# Side-chain changes in a minibinder against a DUF4189 domain-containing protein

The target was a DUF4189 domain-containing protein from Nostocales.

Target sequence: MLANTLQKTLLATATVLATLPGLTQVAQAQSRDVFGAIAYSQSTGVYTSVTASSRQEAERRALAHCQRKSRAGDCSVPVWFKNAWGALAVGSNGAYGSGWGYDTNNPRRGRTIAGQYAVQTCRQYGGVNCRVVHTREARY

Starting minibinder sequence: NERLSKMTESDLRRLARIVLGDVSEAEFQSFKRNVRQFVYVEGSSLTAESVRKMLKHMYGDFDEEEALRYLESL

The two are predicted to dock like this:
């Protein structure tokens, strides 16, 4: 009886415990989308990448960073991705390719998938000795 | 599913309209690139359902039942 009364009184204390790290952690368990983009200047070889809470912002910021870093007028955004990896591959002859990948059960496999597609796309565009030069993860 | 692995540009424009609605040429080219990448990566595991799941992952909400029916009709 007394223990039950104290437990009900501690229920009010448990309300105070709602501010404890455990309850805060439960509130922070919500997932959010994270977008990424890779920008590239073929004339300079400069690449940049960003993540953001929207696709448009990720693409805009990646492009702007590329423009500032390269000082070139040929920056583009060959790839955007969401909750995934992105990759850029470049050939020794200046051709390039990009790709994205994810694996819900093994996130590290997403990086490999992105890289494989980037290299194959680079080869499809006539790249010689294509290799991955950059990867970026968009994950919350 | 060999037809899924060989979707024509017309097939992809129709799929894009279901998923994205009316979009610019630039947005269509982005969509086409994403679908063709997935088709390539999925290889022998490619199914209409796997394409639907990828599209939901990338683009969020759309008429998934219509998209699946279309993909299955190819």
């Amino acid at each position: 009886m007394l223990a039950n009364t104290l437990q009900k009184t501690l229920l009010a204390t448990a309300t105070v415990l709602a501010t404890l790290p455990g309850l805060t952690q439960v509130a922070q368990a919500q997932s959010r989308d994270v977008f990424g983009a890779i920008a590239y200047s073929q004339s300079t070889g400069v690449y940049t990448s960003v993540t953001a809470s929207s696709r448009q912002e990720a693409e805009r910021r990646a492009l702007a960073h590329c423009q500032r870093k390269s000082r070139a007028g040929d920056c583009s955004v060959p790839v955007w991705f969401k909750n995934a990896w992105g990759a850029l591959a470049v050939g020794s002859n200046g051709a390039y390719g990009s790709g994205w990948g994810y694996d819900t059960n093994n996130p590290r496999r997403g990086r490999t998938i992105a890289g494989q597609y980037a290299v194959q796309t680079c080869r499809q565009y006539g790249g010689v000795n294509c290799r991955v030069v950059h990867t970026r993860e968009a994950r919350y | 599913n060999e037809r899924l692995s060989k979707m024509t540009e017309s097939d992809l424009r129709r799929l894009a309209r279901i998923v994205l609605g009316d979009v610019s040429e630039a947005e269509f080219q982005s969509f086409k690139r994403n679908v063709r990448q997935f088709v390539y990566v999925e290889g022998s595991s490619l199914t209409a359902e796997s394409v639907r799941k990828m599209l939901k992952h990338m683009y969020g909400d759309f008429d998934e039942e219509e998209a699946l029916r279309y993909l299955e009709s190819l």

Every structure and binding outcome described here was predicted by computation, not measured.

## 1. p.Glu27Lys

Glu27, in the binder's second helix, formed a salt bridge with the target's Arg55. Carrying p.Glu27Lys, the modelled complex appeared far less stable than the starting design, which remained the current lead. No reliable binding pose emerged. The charge reversal probably replaced attraction to the arginine with repulsion.

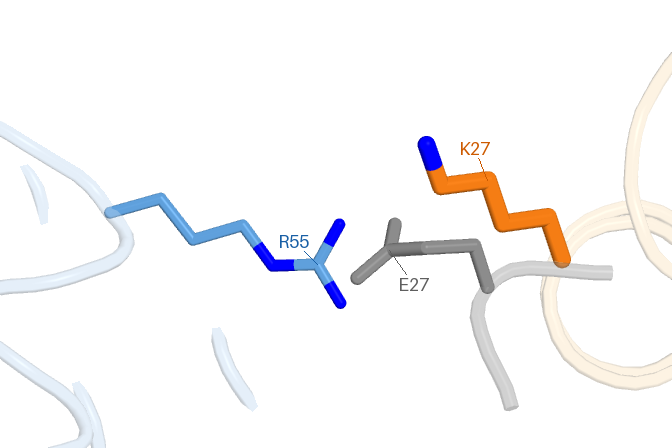
The p.Glu27Lys change beside target Arg55, with the old side chain in gray, the new one in orange and the target in blue. Each close-up shows one of several predicted models, with close polar atoms joined by dashes; only those that persist from model to model count as bonds in the text.

## 2. p.Gln37Glu

Binder Gln37, also in helix 2, lay against target Gly99, Trp100 and Tyr117 and hydrogen-bonded to both the backbone and side chain of Trp100. Following p.Gln37Glu, the binder was predicted to bind much less tightly than the current lead. Its position on the target became uncertain. Glutamate preserves glutamine's shape but cannot donate a side-chain hydrogen bond, and its charge was probably costly against this largely aromatic surface.

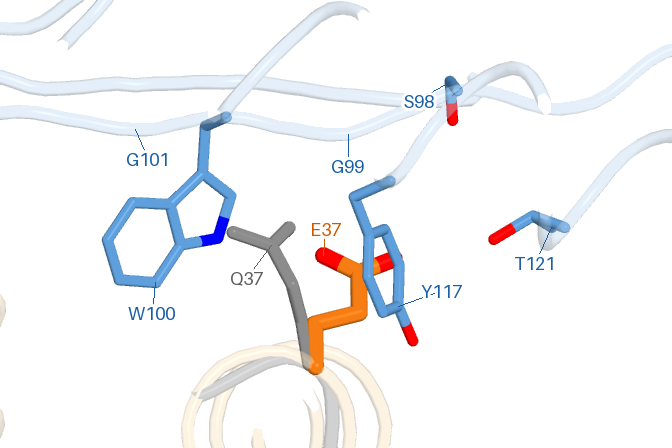
The p.Gln37Glu variant laid onto the earlier pose, near target Gly99, Trp100 and Tyr117.

## 3. p.His57Arg

His57, in the binder's third helix, rested on target Asn83 and Tyr102 and made hydrogen bonds with Lys82 that involved the backbone of each partner. The p.His57Arg variant showed greatly reduced predicted binding and was set aside. No dependable arrangement of the complex was found. A long, flexible arginine may have been unable to reproduce the fit of the compact ring.

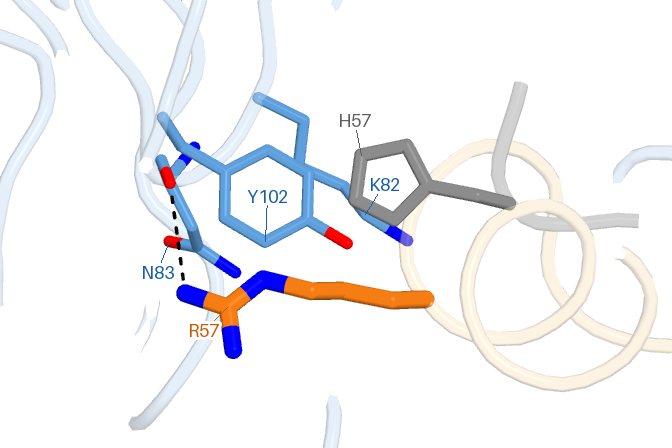
The p.His57Arg change with target Lys82, Asn83 and Tyr102.

## 4. p.Tyr40Leu

Binder Tyr40, in helix 2, lay along Tyr117 and Gln120 of a target helix and hydrogen-bonded to Gln120. Carrying p.Tyr40Leu, the predicted complex appeared less stable than the current lead, which was retained. Leucine still touched Gln120 but lost the hydrogen bond and the contact with Tyr117. Tyrosine's broad ring and hydroxyl group probably suited this partly polar surface better.

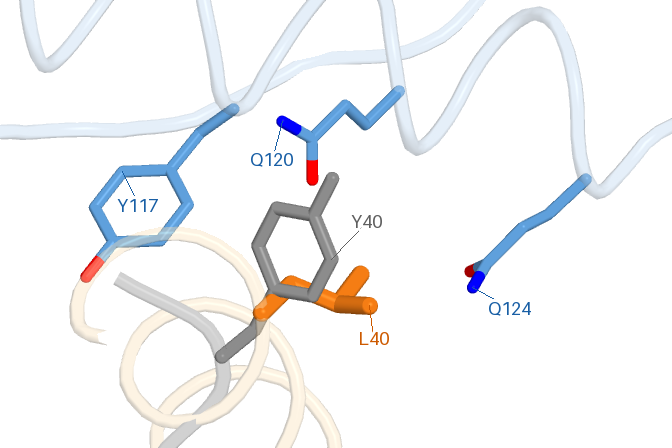
The p.Tyr40Leu change with target Tyr117, Gln120 and Gln124.

## 5. p.Ser30Asp

Ser30, in binder helix 2, formed a hydrogen bond with target Trp80. Following p.Ser30Asp, the binder was expected to bind more tightly, and this variant became the current lead. Aspartate kept the bond to Trp80 and added a salt bridge with target Arg55. Its short side chain apparently placed a carboxylate where it could serve both partners.

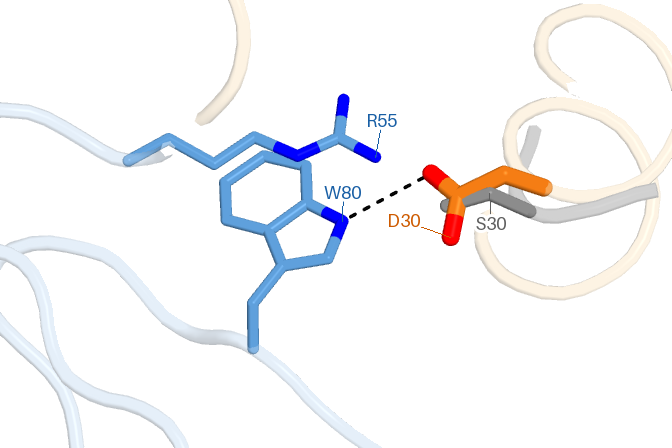
The p.Ser30Asp change with target Arg55 and Trp80.

## 6. p.Gln37Arg

In the current lead, binder Gln37 hydrogen-bonded to target Trp100 and contacted both that residue and Tyr117. The p.Gln37Arg variant showed much weaker predicted binding and was not kept.

Arginine instead bonded to the backbone of target Pro78 and Ser98, and the binder shifted. Its Asn34 and Phe38 left Trp100, its Tyr40 moved from Tyr117 toward Gln124, and its Asp30 approached the like-charged target Glu59. Together with the glutamate result, this suggested that a neutral side chain of moderate length suited the site better than either charge.

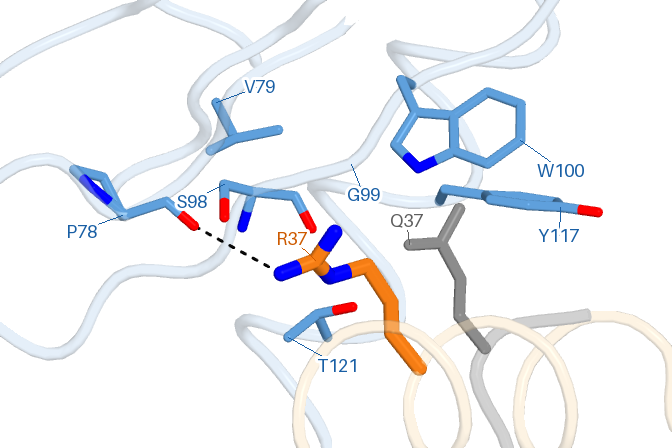
The p.Gln37Arg change with target Pro78, Ser98, Trp100 and Tyr117.

## 7. p.His57Ile

Binder His57 sat against target Asn83 and Tyr102, with hydrogen bonds to the backbone of Lys82 and Asn83. Carrying p.His57Ile, the computed complex appeared far less stable, leaving the current lead in place. The variant had no well-defined pose. Since neither a branched hydrocarbon nor arginine could substitute, the site probably depended on histidine's combination of a flat ring and hydrogen-bonding nitrogens.

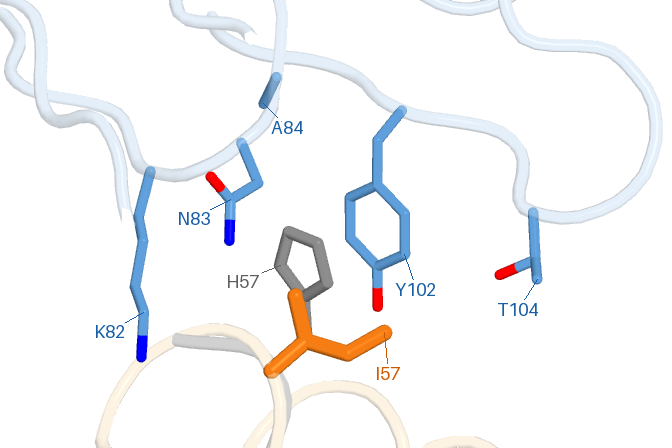
The p.His57Ile variant laid onto the earlier pose, near target Lys82, Asn83 and Tyr102.

## 8. p.Arg33Tyr

Arg33, in binder helix 2, only grazed target Pro78, Val79, Trp80 and Trp100. Following p.Arg33Tyr, the binder was predicted to bind far less tightly, and the change was dropped.

Tyrosine made similarly faint contacts, now with target Pro78, Ser98, Thr121 and Tyr125. The pose moved, breaking the salt bridge from binder Glu27 to target Arg55 and taking binder Asn34 and Phe38 off Trp100. The rigid ring may not have fitted where a flexible chain could bend away.

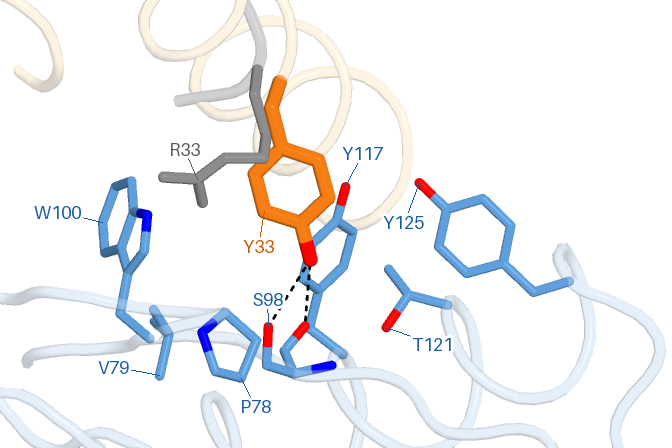
The p.Arg33Tyr change with target Pro78, Ser98, Trp100, Thr121 and Tyr125.

## 9. p.Asp30Ser, p.Phe38Tyr and p.Gly60Asp

Binder Asp30 engaged target Arg55 and Trp80, Phe38 in helix 2 rested on Trp100, and Gly60, in a loop, brushed Lys82. The variant combining p.Asp30Ser, p.Phe38Tyr and p.Gly60Asp showed sharply reduced predicted binding and was discarded.

Ser30 kept the bond to Trp80 but not the salt bridge, Tyr38 had no stable contact, and binder Gln37 lost a hydrogen bond to Trp100. Asp60 paired with target Lys82 but also lay near the negatively charged target Asp33. Reversing the favorable change at position 30 probably contributed, although the three effects could not be separated.

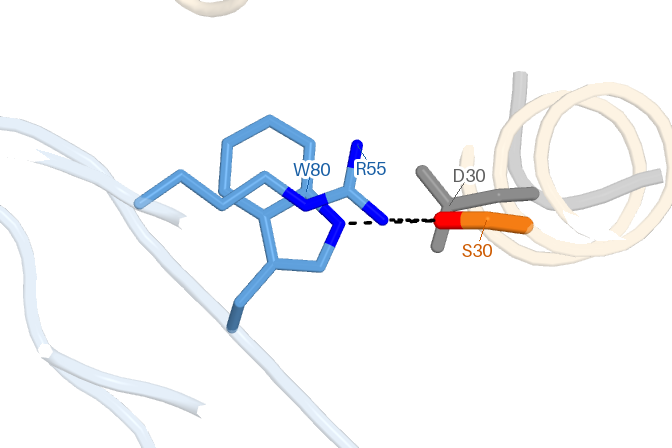
The p.Asp30Ser change with target Arg55 and Trp80.

## 10. p.Val41Trp

Val41, in binder helix 2, touched Ile113 and Tyr117 on the target helix. Carrying p.Val41Trp, the modelled complex appeared more stable, and the variant replaced the current lead.

Tryptophan covered target Gly99, Trp100 and Tyr117 and hydrogen-bonded to Thr121. Binder Gln37 gave up its bond to the Trp100 backbone and bonded to Thr121 and Gln124, while binder Tyr40 gained contact with Gln124 and Asn34 released Trp100. Glycine has no side chain, so the indole probably filled room above Gly99 that valine had not reached, outweighing the lost contacts.

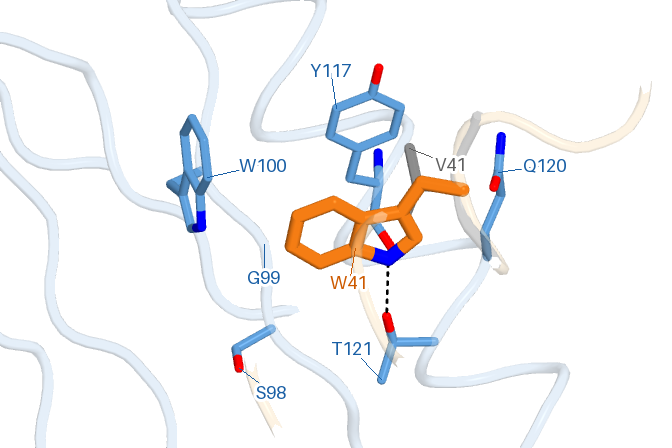
The p.Val41Trp change, with the old binder laid onto the new pose, near target Gly99, Trp100, Tyr117 and Thr121.

## 11. p.Glu27Thr, p.Lys56Asp and p.Met58Glu

Binder Glu27 paired with target Arg55, while in helix 3 Lys56 skimmed target Lys82 and Met58 lay on Trp80 and Trp100. Following p.Glu27Thr, p.Lys56Asp and p.Met58Glu, the binder was expected to bind much less tightly than the current lead, which stood. No credible pose was obtained. Removing a salt bridge and placing a charge against the tryptophans were both plausible causes, but neither was isolated.

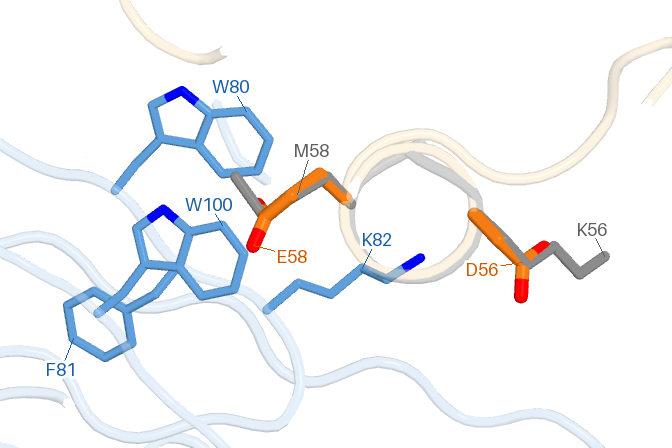
The p.Met58Glu and p.Lys56Asp changes laid onto the earlier pose, near target Trp80, Lys82 and Trp100.

## 12. p.Glu42Gln, p.Ser45Lys and p.Leu55Val

Glu42, in binder helix 2, made only glancing contact with target Tyr117, and neither Ser45 in the following loop nor Leu55 in helix 3 touched the target consistently. The variant with p.Glu42Gln, p.Ser45Lys and p.Leu55Val showed improved predicted binding and was adopted as the current lead.

The new residues were just as peripheral, although binder Phe38 regained contact with target Trp100. A subtle adjustment of the binder's helices was possible, but direct contacts of the changed residues did not explain the gain, and no single change could be credited.

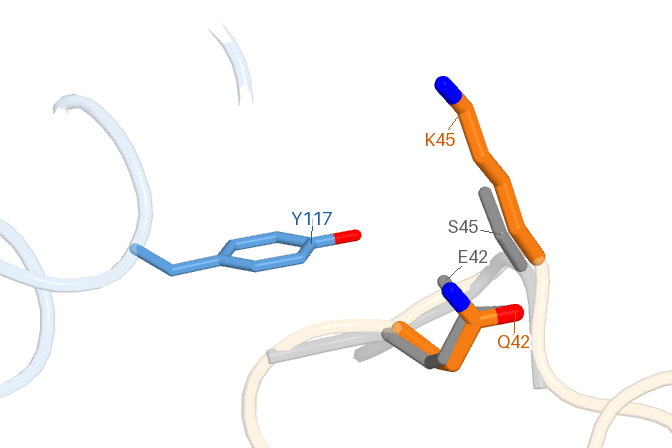
The p.Glu42Gln and p.Ser45Lys changes with target Tyr117.

## 13. p.Asp30Glu

Binder Asp30 still held its salt bridge with target Arg55 and its hydrogen bond with Trp80. Carrying p.Asp30Glu, the predicted complex appeared far less stable than the current lead, so aspartate was retained. The binder could no longer be placed with confidence. Because the charge was unchanged and the smaller serine had been tolerated, the extra methylene group probably crowded the site or carried the carboxylate past its partners.

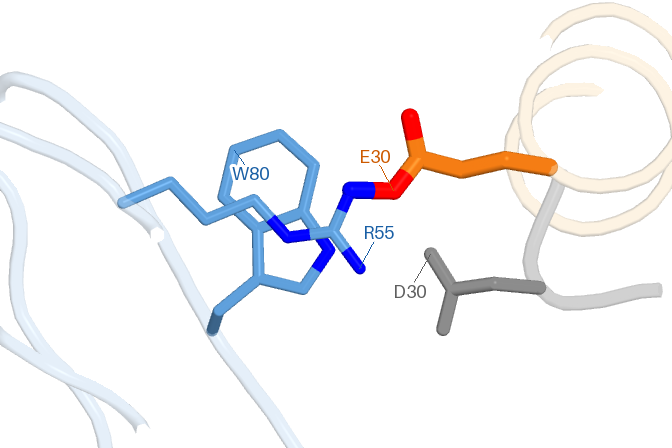
The p.Asp30Glu change with target Arg55 and Trp80.

## 14. p.Met58Trp

Binder Met58 nestled against target Trp80 and Trp100. Following p.Met58Trp, the binder was predicted to bind far less tightly, and the change was not carried forward.

The new indole touched both tryptophans and target Phe81, and its backbone bonded to Lys82. However, the binder was displaced: its Asp30 and Tyr59 lost Trp80, and its Tyr40 lost Gln120. The site apparently accommodated a slim, flexible hydrophobic chain, whereas a bulky ring gained local contact at the expense of the wider fit.

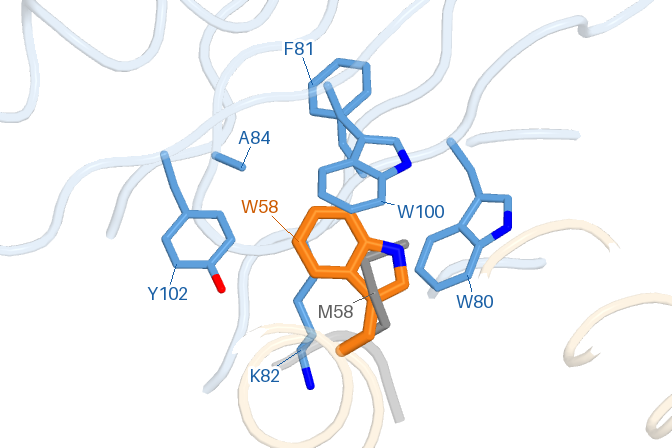
The p.Met58Trp change with target Trp80, Phe81, Lys82 and Trp100.

## 15. p.Glu27Met, p.Asn34Ser and p.Tyr40Trp

In the current lead, binder Glu27 no longer had a persistent target contact, Asn34 in helix 2 again hydrogen-bonded to Trp100, and Tyr40 lay on Gln120 and Gln124. The variant with p.Glu27Met, p.Asn34Ser and p.Tyr40Trp showed greatly reduced predicted binding and was rejected.

Met27 also made no lasting contact, Ser34 scarcely reached Trp100, and Trp40 lay on target Gln116 and Gln120. The pose changed, and binder Phe38 left Trp100. A weaker hold on that tryptophan may have mattered, though it could not be assigned to one change.

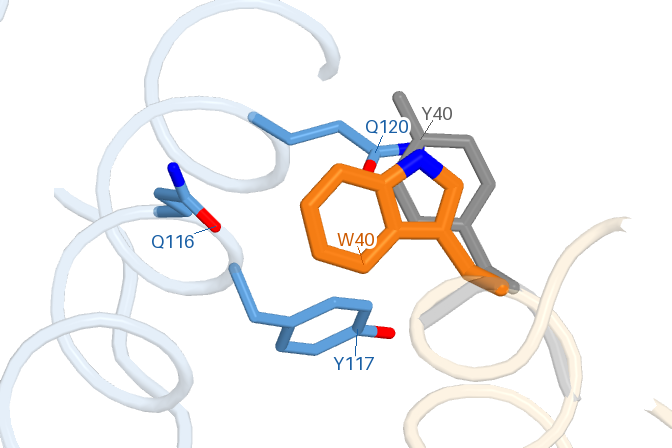
The p.Tyr40Trp change, with the old binder laid onto the new pose, near target Gln116, Tyr117 and Gln120.

## 16. p.Asp30Asn, p.Asn34Trp and p.Trp41Tyr

Binder Asp30 engaged target Arg55 and Trp80, Asn34 bonded to Trp100, and Trp41 spanned Gly99, Trp100, Tyr117 and Gln120 while bonding to Thr121. Carrying p.Asp30Asn, p.Asn34Trp and p.Trp41Tyr, the computed complex appeared much less stable, and the current lead was kept. No convincing pose remained. The loss of charge at position 30, added bulk at 34 and a smaller ring at 41 could each have contributed.

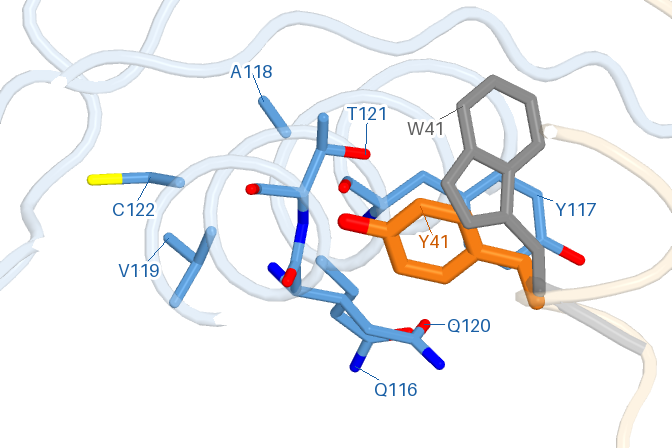
The p.Trp41Tyr change laid onto the earlier pose, near target Tyr117, Gln120 and Thr121.

## 17. p.Phe38Ile, p.Trp41Met and p.Gly60Gln

Binder Phe38 and Trp41 both contacted target Trp100, with Trp41 extending across Gly99 to the target helix, and Gly60 lightly touched Lys82. Following p.Phe38Ile, p.Trp41Met and p.Gly60Gln, the binder was expected to bind less tightly, so the current lead was unchanged.

Ile38 stayed on Trp100, Met41 touched Trp100 and Ile113 without bonding to Thr121, and Gln60 hydrogen-bonded to target Asp33. Binder Gln37 returned to Gly99 and Trp100, while Tyr40 lost Gln124. This partly restored the arrangement seen with Val41, consistent with a cost for removing the indole, although the other changes may have shared in the result.

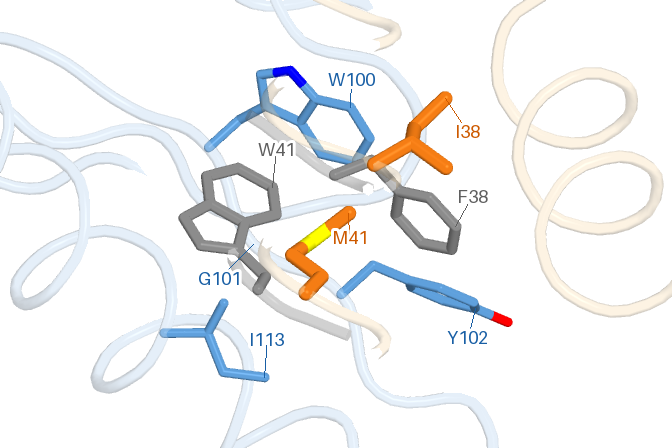
The p.Trp41Met and p.Phe38Ile changes, with the old binder laid onto the new pose, near target Trp100 and Ile113.

## 18. p.Phe38Arg, p.Tyr40Trp and p.Met58Asn

Binder Phe38 rested on target Trp100, Tyr40 on Gln120 and Gln124, and Met58 on Trp80 and Trp100. The variant with p.Phe38Arg, p.Tyr40Trp and p.Met58Asn showed far weaker predicted binding and did not replace the current lead. The prediction did not settle on a trustworthy pose. Making two hydrophobic partners of Trp100 charged or polar probably undermined the core of the interface, but the part played by Trp40 was unresolved.

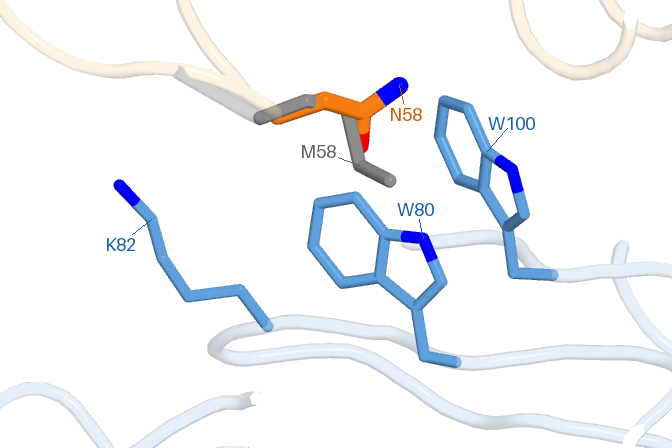
The p.Met58Asn change laid onto the earlier pose, near target Trp80, Lys82 and Trp100.

## The final design

The best design was variant 12, which carried p.Ser30Asp, p.Val41Trp, p.Glu42Gln, p.Ser45Lys and p.Leu55Val. It was predicted to bind far better than the starting design, with a confidently modelled interface.

Final sequence: NERLSKMTESDLRRLARIVLGDVSEAEFQDFKRNVRQFVYWQGSKLTAESVRKMVKHMYGDFDEEEALRYLESL

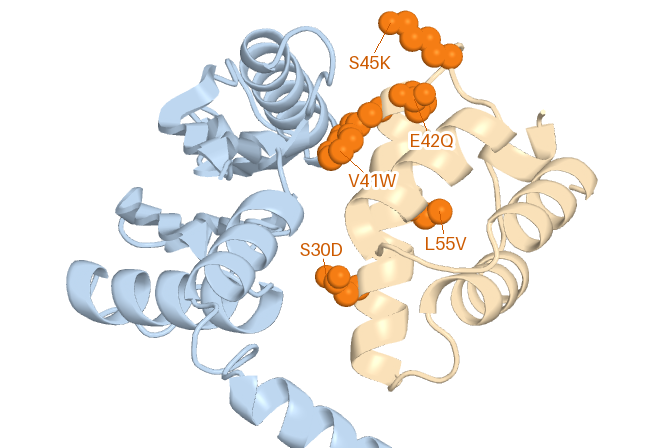
The whole final complex, with the target in pale blue, the binder in pale orange and the side chains that differ from the start as orange spheres.

## What the predictions favored for this target

The predictions favored a hydrophobic cover for target Trp80 and Trp100, supplied by binder Phe38, Trp41, Met54, Met58 and Tyr59, with Asn34 hydrogen-bonding to Trp100. Added bulk was favorable at position 41, where tryptophan reached over target Gly99 and bonded to Thr121, whereas position 58 favored the slimmer methionine. Around this core, the models preferred a short acidic residue at 30 for target Arg55 and Trp80, histidine at 57 for Lys82, Asn83 and Tyr102, and tyrosine at 40 along the target helix.

The predictions argued against lysine at binder position 27, glutamate at 30, tyrosine at 33, either charge at 37, leucine at 40, arginine or isoleucine at 57, and tryptophan at 58. Charged or polar replacements at 38 and 58 also looked unfavorable, although they were tested only in combination. Overall, the models favored side chains that added contacts without pushing the binder off the target's tryptophans.